# Designing a minibinder for a Clostridium macro domain-containing protein

The target is a macro domain-containing protein from Clostridium sp., possibly just one domain of it.

Target sequence: MTEMDLIMDEYLQEHFVNNPERSFKRYVEHRINDLIMSGEFEHPYNIYKRGNIDRRVHSKLKKVGDRYRPTKAIALAYCIALGLTEEEAEDLLYLAGYHFEDACLNDQIVKCCLEQQVYSASVVNTYIYRFSEVYGMKPTLVGSFPREA

Starting binder: DDDEEIEEEIQSSKKRLDAKLMEAWKAEDDEEDEDDEDDDEDDDDLADLVEFDEEDIELLKAFAKNQGASSEFAQELKFQAAQLLNMIESYMSN

In silico complex, binder last:
């Protein structure tokens, strides 16, 4: 018991406390800062706008902190907003508890858009809407969109 | 040509609303960094002092609801308009 408590404390210190990229929030904030410092964007608002991520999501990410868990639609929106490659997007989705599913039309459309460097949620949602209709599926838009009734 | 003129008007309205929303976002960031409690009445209303032109909002609403046949560009604009309206509504209801 006491020996396991010590083992567990050291394990958690290394693998939970001292993990510099262990949260969705930290990944997002690091990438936003990189985009601003590189001069690509003037303000984080411009990044959030291209991903259709509203201010309440931004506020919740800041307030909830490392425990923040977005919906998959929001996590995908961040992948687009941050200009991530497919591999980087896999990493961000993993931090939120998701992954790209091979049999999910929505995920394949987003992956294709990332590969083609389409970093606009409005454009991605155009493809989601049209191809969901082609395959007779209900579209699941990325970002802070109200669900269709 | 008529479609292009409508799309230009939508883009102009979108730019004006977007500039206002960015201004509001910047103001919220400054307020969050400062724990300033001396102006307890009207400071809470400062976020509400950012006014969005109702004509621009109504134009975007009408455009976003248009179901007519449209180009890829027009369809993208509809999603952009819907996005901006949602972000504004989220701000105003907060």

All structures and binding changes here are computational predictions, not experimental observations.

## Trial 1

Problem: The starting binder has no reliable placement on the target, so its contacts are unknown. What comes of swapping its leucine 21 to glutamate and lysine 26 to arginine in helix 1, plus asparagine 94 to aspartate in a loop?

Solution: The model finds binding less likely, so the start remains the running best. Placement stays uncertain, leaving no contacts to explain why.

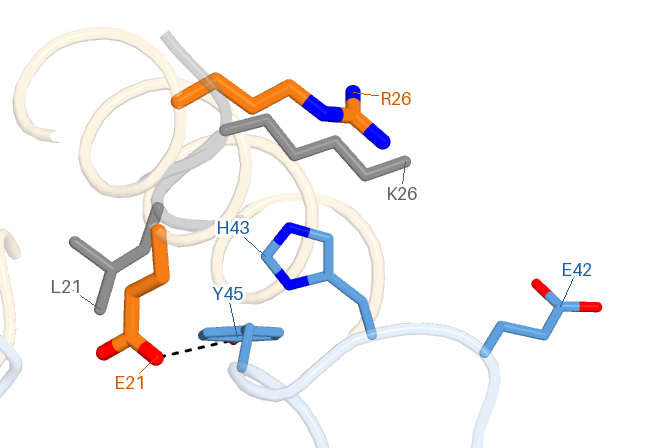
Leucine 21 to glutamate and lysine 26 to arginine, with old side chains gray, new ones orange, and target Glu42, His43 and Tyr45 blue. Here and below, any dashes link polar atoms that lie close in one sampled model; the discussion ignores those that don't recur across predictions.

## Trial 2

Problem: What about swapping binder leucine 21 to phenylalanine and, in helix 4, glutamine 83 to isoleucine?

Solution: This variant is less likely to bind, by the model, and is dropped. It too lacks a dependable pose to interpret.

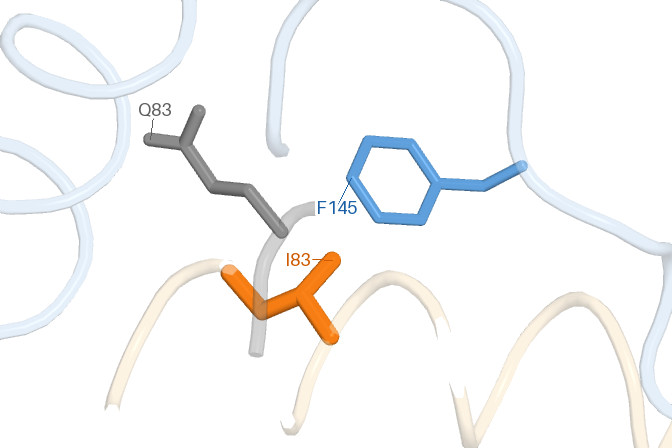
Glutamine 83 to isoleucine near target Phe145, with the old binder overlaid on the new pose.

## Trial 3

Problem: How does the starting binder respond to swapping alanine 82 to methionine in helix 4?

Solution: Binding is predicted to be more likely, making this the running best. The binder now adopts a pose, but its Met82 holds no consistent target contact, so contacts do not explain the gain.

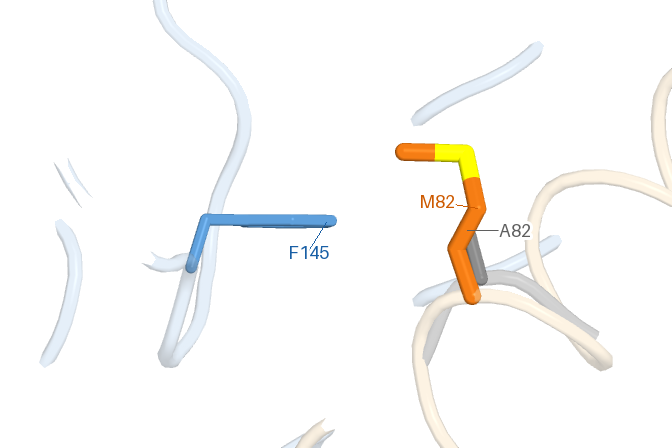
Alanine 82 to methionine, with target Phe145.

## Trial 4

Problem: Binder Gln80, in helix 4, only grazes target Ser122. What follows from swapping glutamine 80 to asparagine?

Solution: The model rates binding less likely, and Gln80 stays. In a different pose, Asn80 hydrogen-bonds to the backbone of target Ser144; the shorter amide may favor a poorer arrangement.

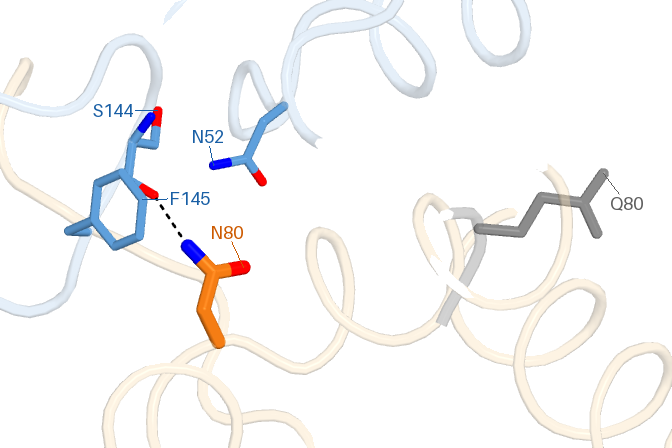
Glutamine 80 to asparagine near target Asn52, Ser144 and Phe145, with the old binder overlaid on the new pose.

## Trial 5

Problem: Binder Met22 rests against target Glu42, Tyr45 and Asn46, binder Asn86 against target Pro146, and binder Met87 against target Lys49 and Asp54. What happens on swapping methionine 22 to leucine, asparagine 86 to serine and methionine 87 to glutamine?

Solution: The design is more likely to bind, by the model, and all three swaps carry forward. Leu22 lies against target His43 and Tyr45. Ser86 hydrogen-bonds to target Asp54, and Gln87 to the backbone of target Ile53. Binder Asp43 and Glu89 gain salt bridges to target Arg55 and Arg56, respectively. Better polar pairing around Asp54 may help, though no swap is isolated.

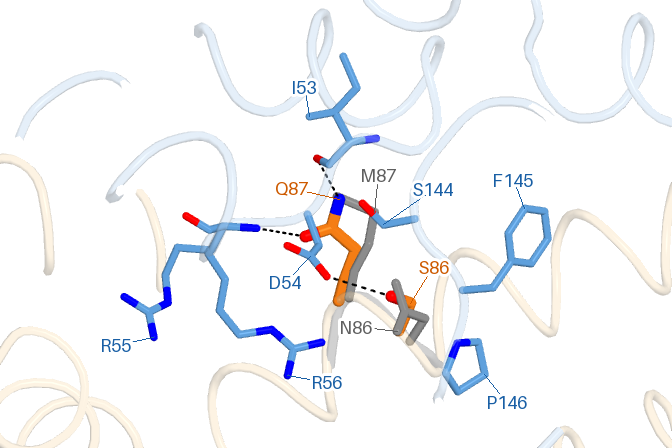
Methionine 87 to glutamine and asparagine 86 to serine, with target Ile53, Asp54, Phe145 and Pro146.

## Trial 6

Problem: Binder Leu21 touches target Tyr45, while binder Glu89 pairs with target Arg56 and touches Pro146. What does swapping leucine 21 to alanine and glutamate 89 to leucine do?

Solution: Modelled binding becomes far less likely, and the running best stands. No reliable pose remains, perhaps because alanine covers less of the tyrosine ring and leucine cannot form the salt bridge.

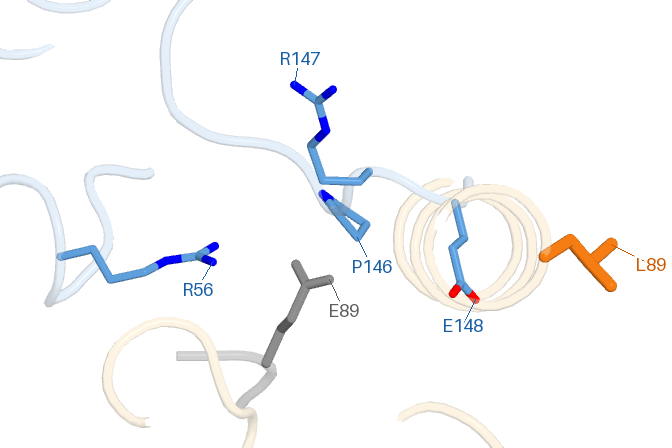
Glutamate 89 to leucine, overlaid on the earlier pose, with target Arg56, Pro146 and Arg147.

## Trial 7

Problem: Binder Leu22 meets target His43 and Tyr45, binder Glu28 pairs with target Arg55, and binder Gln83 hydrogen-bonds to target Lys49's backbone. What comes of swapping leucine 22 to valine, glutamate 28 to glutamine and glutamine 83 to lysine?

Solution: The variant is far less likely to bind, by the model, and is discarded. Its placement is uncertain. Removing an acid and adding a base plausibly suits this positively charged patch poorly.

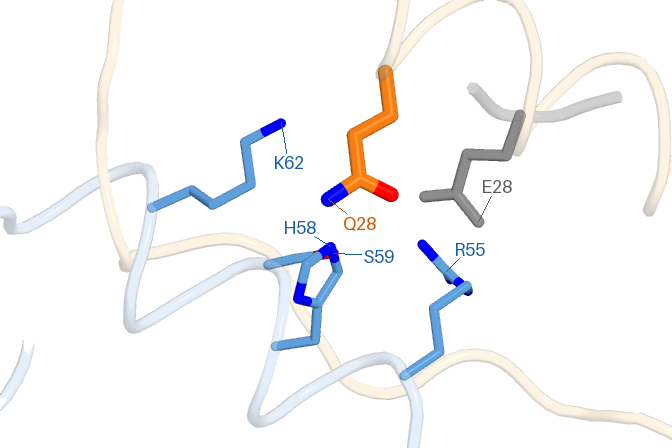
Glutamate 28 to glutamine, overlaid on the earlier pose, with target Arg55, His58 and Lys62.

## Trial 8

Problem: Binder Leu22 and Glu28 have those same partners, and binder Gln87 bonds to target Ile53's backbone. What about swapping leucine 22 to isoleucine, glutamate 28 to arginine and glutamine 87 to phenylalanine?

Solution: The model makes binding far less likely, so none is kept. The pose becomes unreliable. Arginine may repel target Arg55, and a phenyl ring cannot replace glutamine's hydrogen bond.

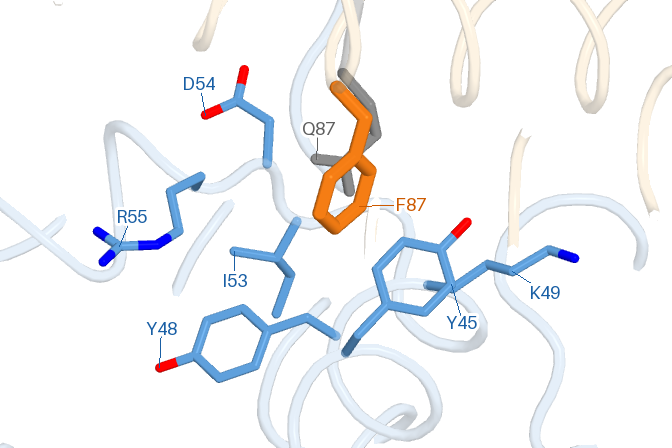
Glutamine 87 to phenylalanine, with target Ile53, Asp54 and Arg55.

## Trial 9

Problem: Binder Phe79, in helix 4, nestles among target Ser122, Asn125, Thr126, Tyr129 and Leu141. What does swapping phenylalanine 79 to serine do?

Solution: Binding is far less likely in the prediction, and Phe79 stays. This swap alone leaves no dependable pose, suggesting that the ring fills a space that small, polar serine cannot.

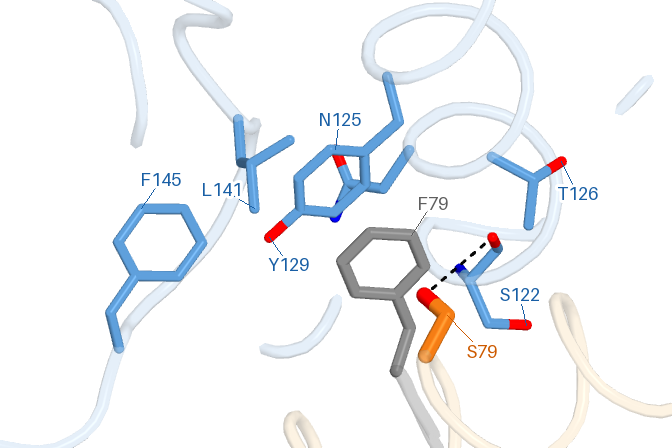
Phenylalanine 79 to serine, with target Asn125, Thr126, Tyr129 and Leu141.

## Trial 10

Problem: Late in helix 4, binder Ser90 touches target Arg56 and bonds through its backbone to target Arg55, while binder Ser93 just brushes Arg56. What follows from swapping serine 90 to alanine and serine 93 to glutamate?

Solution: By the model, the design is far more likely to bind and becomes the running best. Ala90 fits against target Asp54, Arg55 and Arg56. That last arginine gains a salt bridge with binder Glu93 and a hydrogen bond with binder Ser86, although binder Asp43 loses target Arg55. Charge pairing and alanine's helix preference may both contribute.

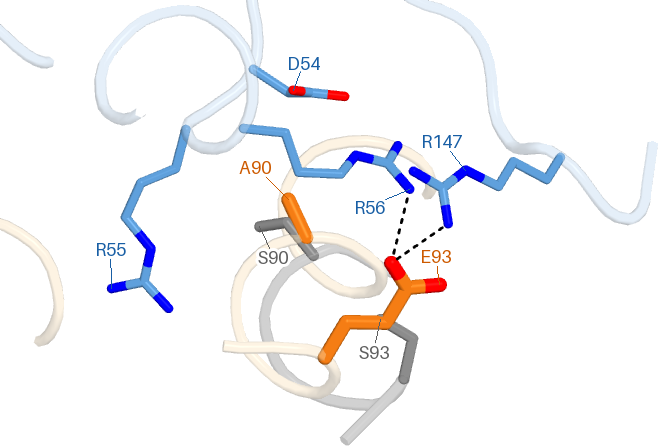
Serine 90 to alanine and serine 93 to glutamate, with target Asp54, Arg55, Arg56 and Arg147.

## Trial 11

Problem: Binder Asp18, in helix 1, hydrogen-bonds to target Tyr45 and pairs with Lys49. Binder Gln87 bonds to the target backbone at Ile53 and Arg55. What happens on swapping aspartate 18 to leucine and glutamine 87 to leucine?

Solution: Both are rejected, as predicted binding is far less likely. No trustworthy pose emerges, probably because leucine side chains can supply none of those polar bonds.

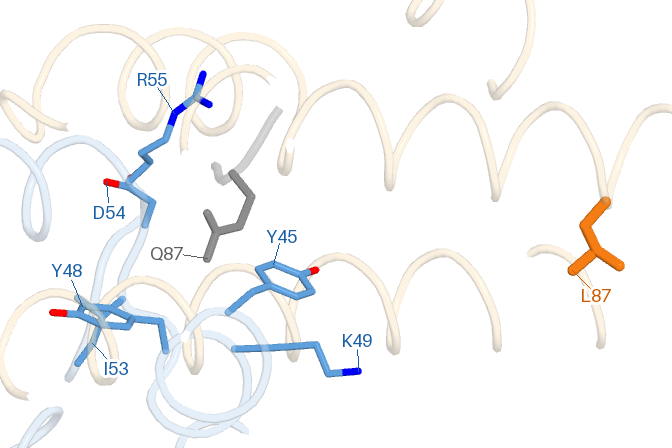
Glutamine 87 to leucine, overlaid on the earlier pose, with target Ile53, Asp54 and Arg55.

## Trial 12

Problem: In helix 4, binder Gln75 touches target Thr126, while binder Glu89 pairs with target Arg56 and bonds to Arg147's backbone. What about swapping glutamine 75 to leucine and glutamate 89 to asparagine?

Solution: The model judges binding far less likely, leaving the running best unchanged. Leu75 reaches target Thr126, Tyr129 and Arg130, but Asn89 only skims target Arg56, Pro146 and Arg147. Losing glutamate's charge and reach may matter, though Leu75 could also hurt.

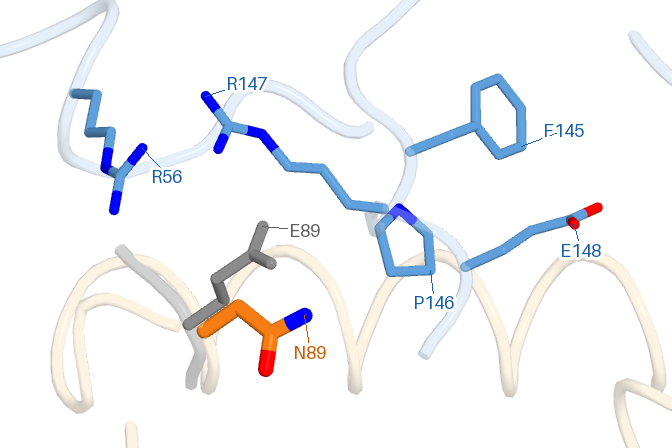
Glutamate 89 to asparagine, with target Arg56, Pro146 and Arg147.

## Trial 13

Problem: Binder Ala24 grazes target Arg55, binder Phe79 sits by target Asn125 and Leu141, and binder Glu89 pairs with target Arg56. What comes of swapping alanine 24 to serine, phenylalanine 79 to leucine and glutamate 89 to tyrosine?

Solution: Far less likely to bind by the model, this variant is set aside. It cannot be placed reliably, possibly because leucine underfills the ring's space and tyrosine lacks the negative charge.

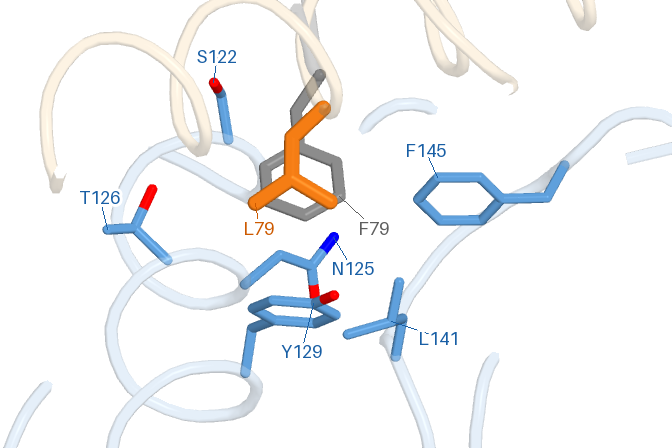
Phenylalanine 79 to leucine, with target Ser122, Asn125, Thr126 and Leu141.

## Trial 14

Problem: Binder Leu22 touches target His43 and Tyr45, binder Glu76 touches target Ser122 and Val123, and binder Ser86 bonds to target Asp54 and Arg56. What does swapping leucine 22 to tryptophan, glutamate 76 to serine and serine 86 to leucine do?

Solution: The running best holds, since computed binding is far less likely. The pose is uncertain; extra bulk at binder positions 22 and 86 may crowd the interface while removing Ser86's hydrogen bonds.

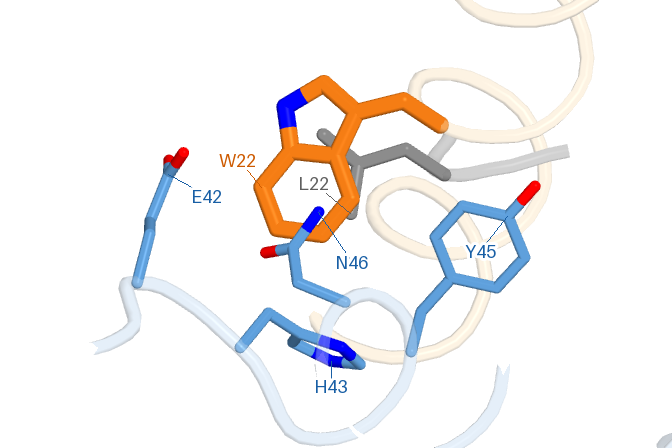
Leucine 22 to tryptophan, overlaid on the earlier pose, with target His43 and Tyr45.

## Trial 15

Problem: Binder Glu76 lies against target Ser122 and Val123, and binder Gln80 brushes Ser122. What follows from swapping glutamate 76 to threonine and glutamine 80 to glutamate?

Solution: The model finds binding more likely, and both join the running best. Thr76 keeps the old contacts and adds side-chain and backbone hydrogen bonds to target Thr126. Glu80's backbone bonds to target Ser122. Together they may seat helix 4 more snugly.

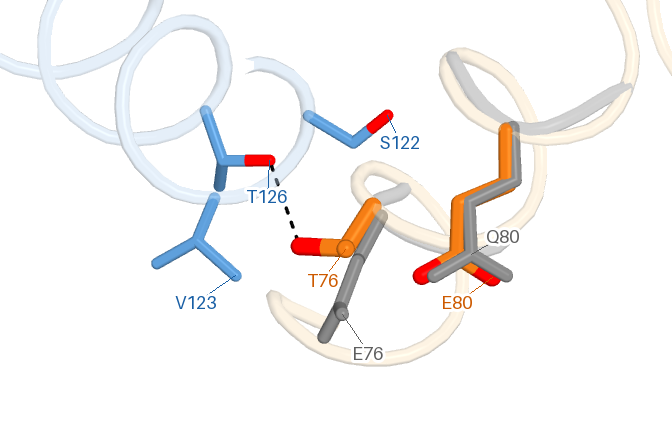
Glutamate 76 to threonine and glutamine 80 to glutamate, with target Ser122, Val123 and Thr126.

## Trial 16

Problem: Binder Ala69, in a loop, has no lasting target contact, while binder Gln75 touches target Thr126 and Tyr129. What happens on swapping alanine 69 to leucine and glutamine 75 to leucine?

Solution: Binding is predicted to be far less likely, and neither is kept. Leu69 finds no steady partner and Leu75 touches only Thr126. The pose shifts, costing binder Thr76 its contacts with target Ser122 and Val123 and its backbone bond to Thr126, which may explain the decline.

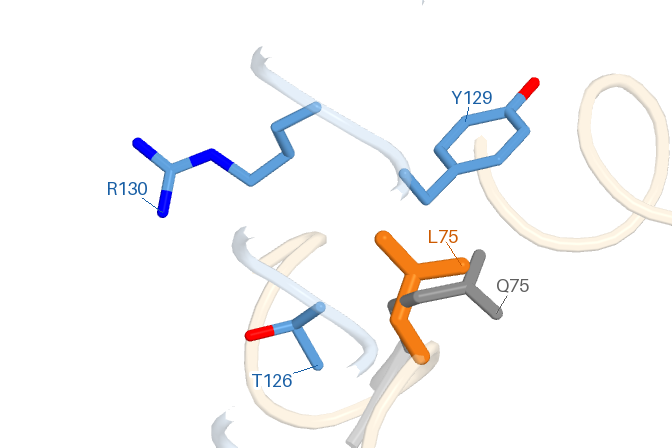
Glutamine 75 to leucine, with target Thr126, Tyr129 and Arg130.

## What this target wants from a binder

The overall best comes from trial 15 and includes the swaps from trials 3, 5 and 10. By the model, it is far more likely to bind than the start.

Final binder: DDDEEIEEEIQSSKKRLDAKLLEAWKAEDDEEDEDDEDDDEDDDDLADLVEFDEEDIELLKAFAKNQGASSEFAQTLKFEAMQLLSQIEAYMEN

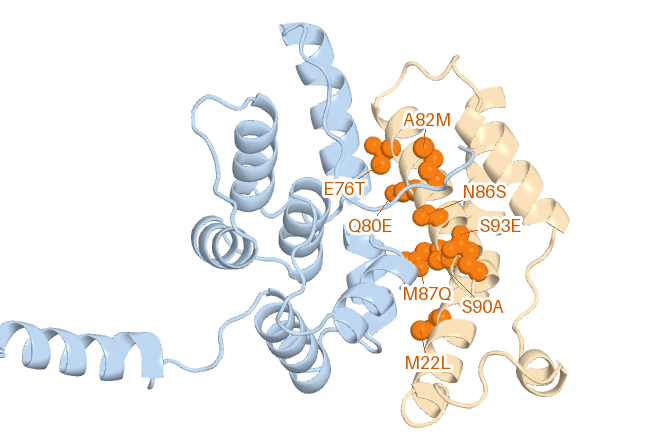
The final complex, with the target pale blue, the binder pale orange and side chains changed from the start as orange spheres.

On binder helix 4, the predictions favor a large aromatic at 79, against target Asn125, Thr126, Leu141 and Phe145, and methionine at 82, which ends up touching Phe145. Single swaps support both. Grouped swaps point to hydrogen-bonding Thr76, Ser86 and Gln87, small Ala90, and glutamates at 89 and 93 facing target Arg56 and Arg147.

On binder helix 1, the favored design covers target Tyr45 with hydrophobic Leu21, Leu22 and Trp25, while binder Asp18 and Glu28 pair with target Lys49 and Arg55.

The predictions argue against shrinking binder Phe79 or placing asparagine at 80. With less certain attribution, they also disfavor removing the acids at 18, 28 and 89, or putting hydrophobic side chains at 75, 86 and 87.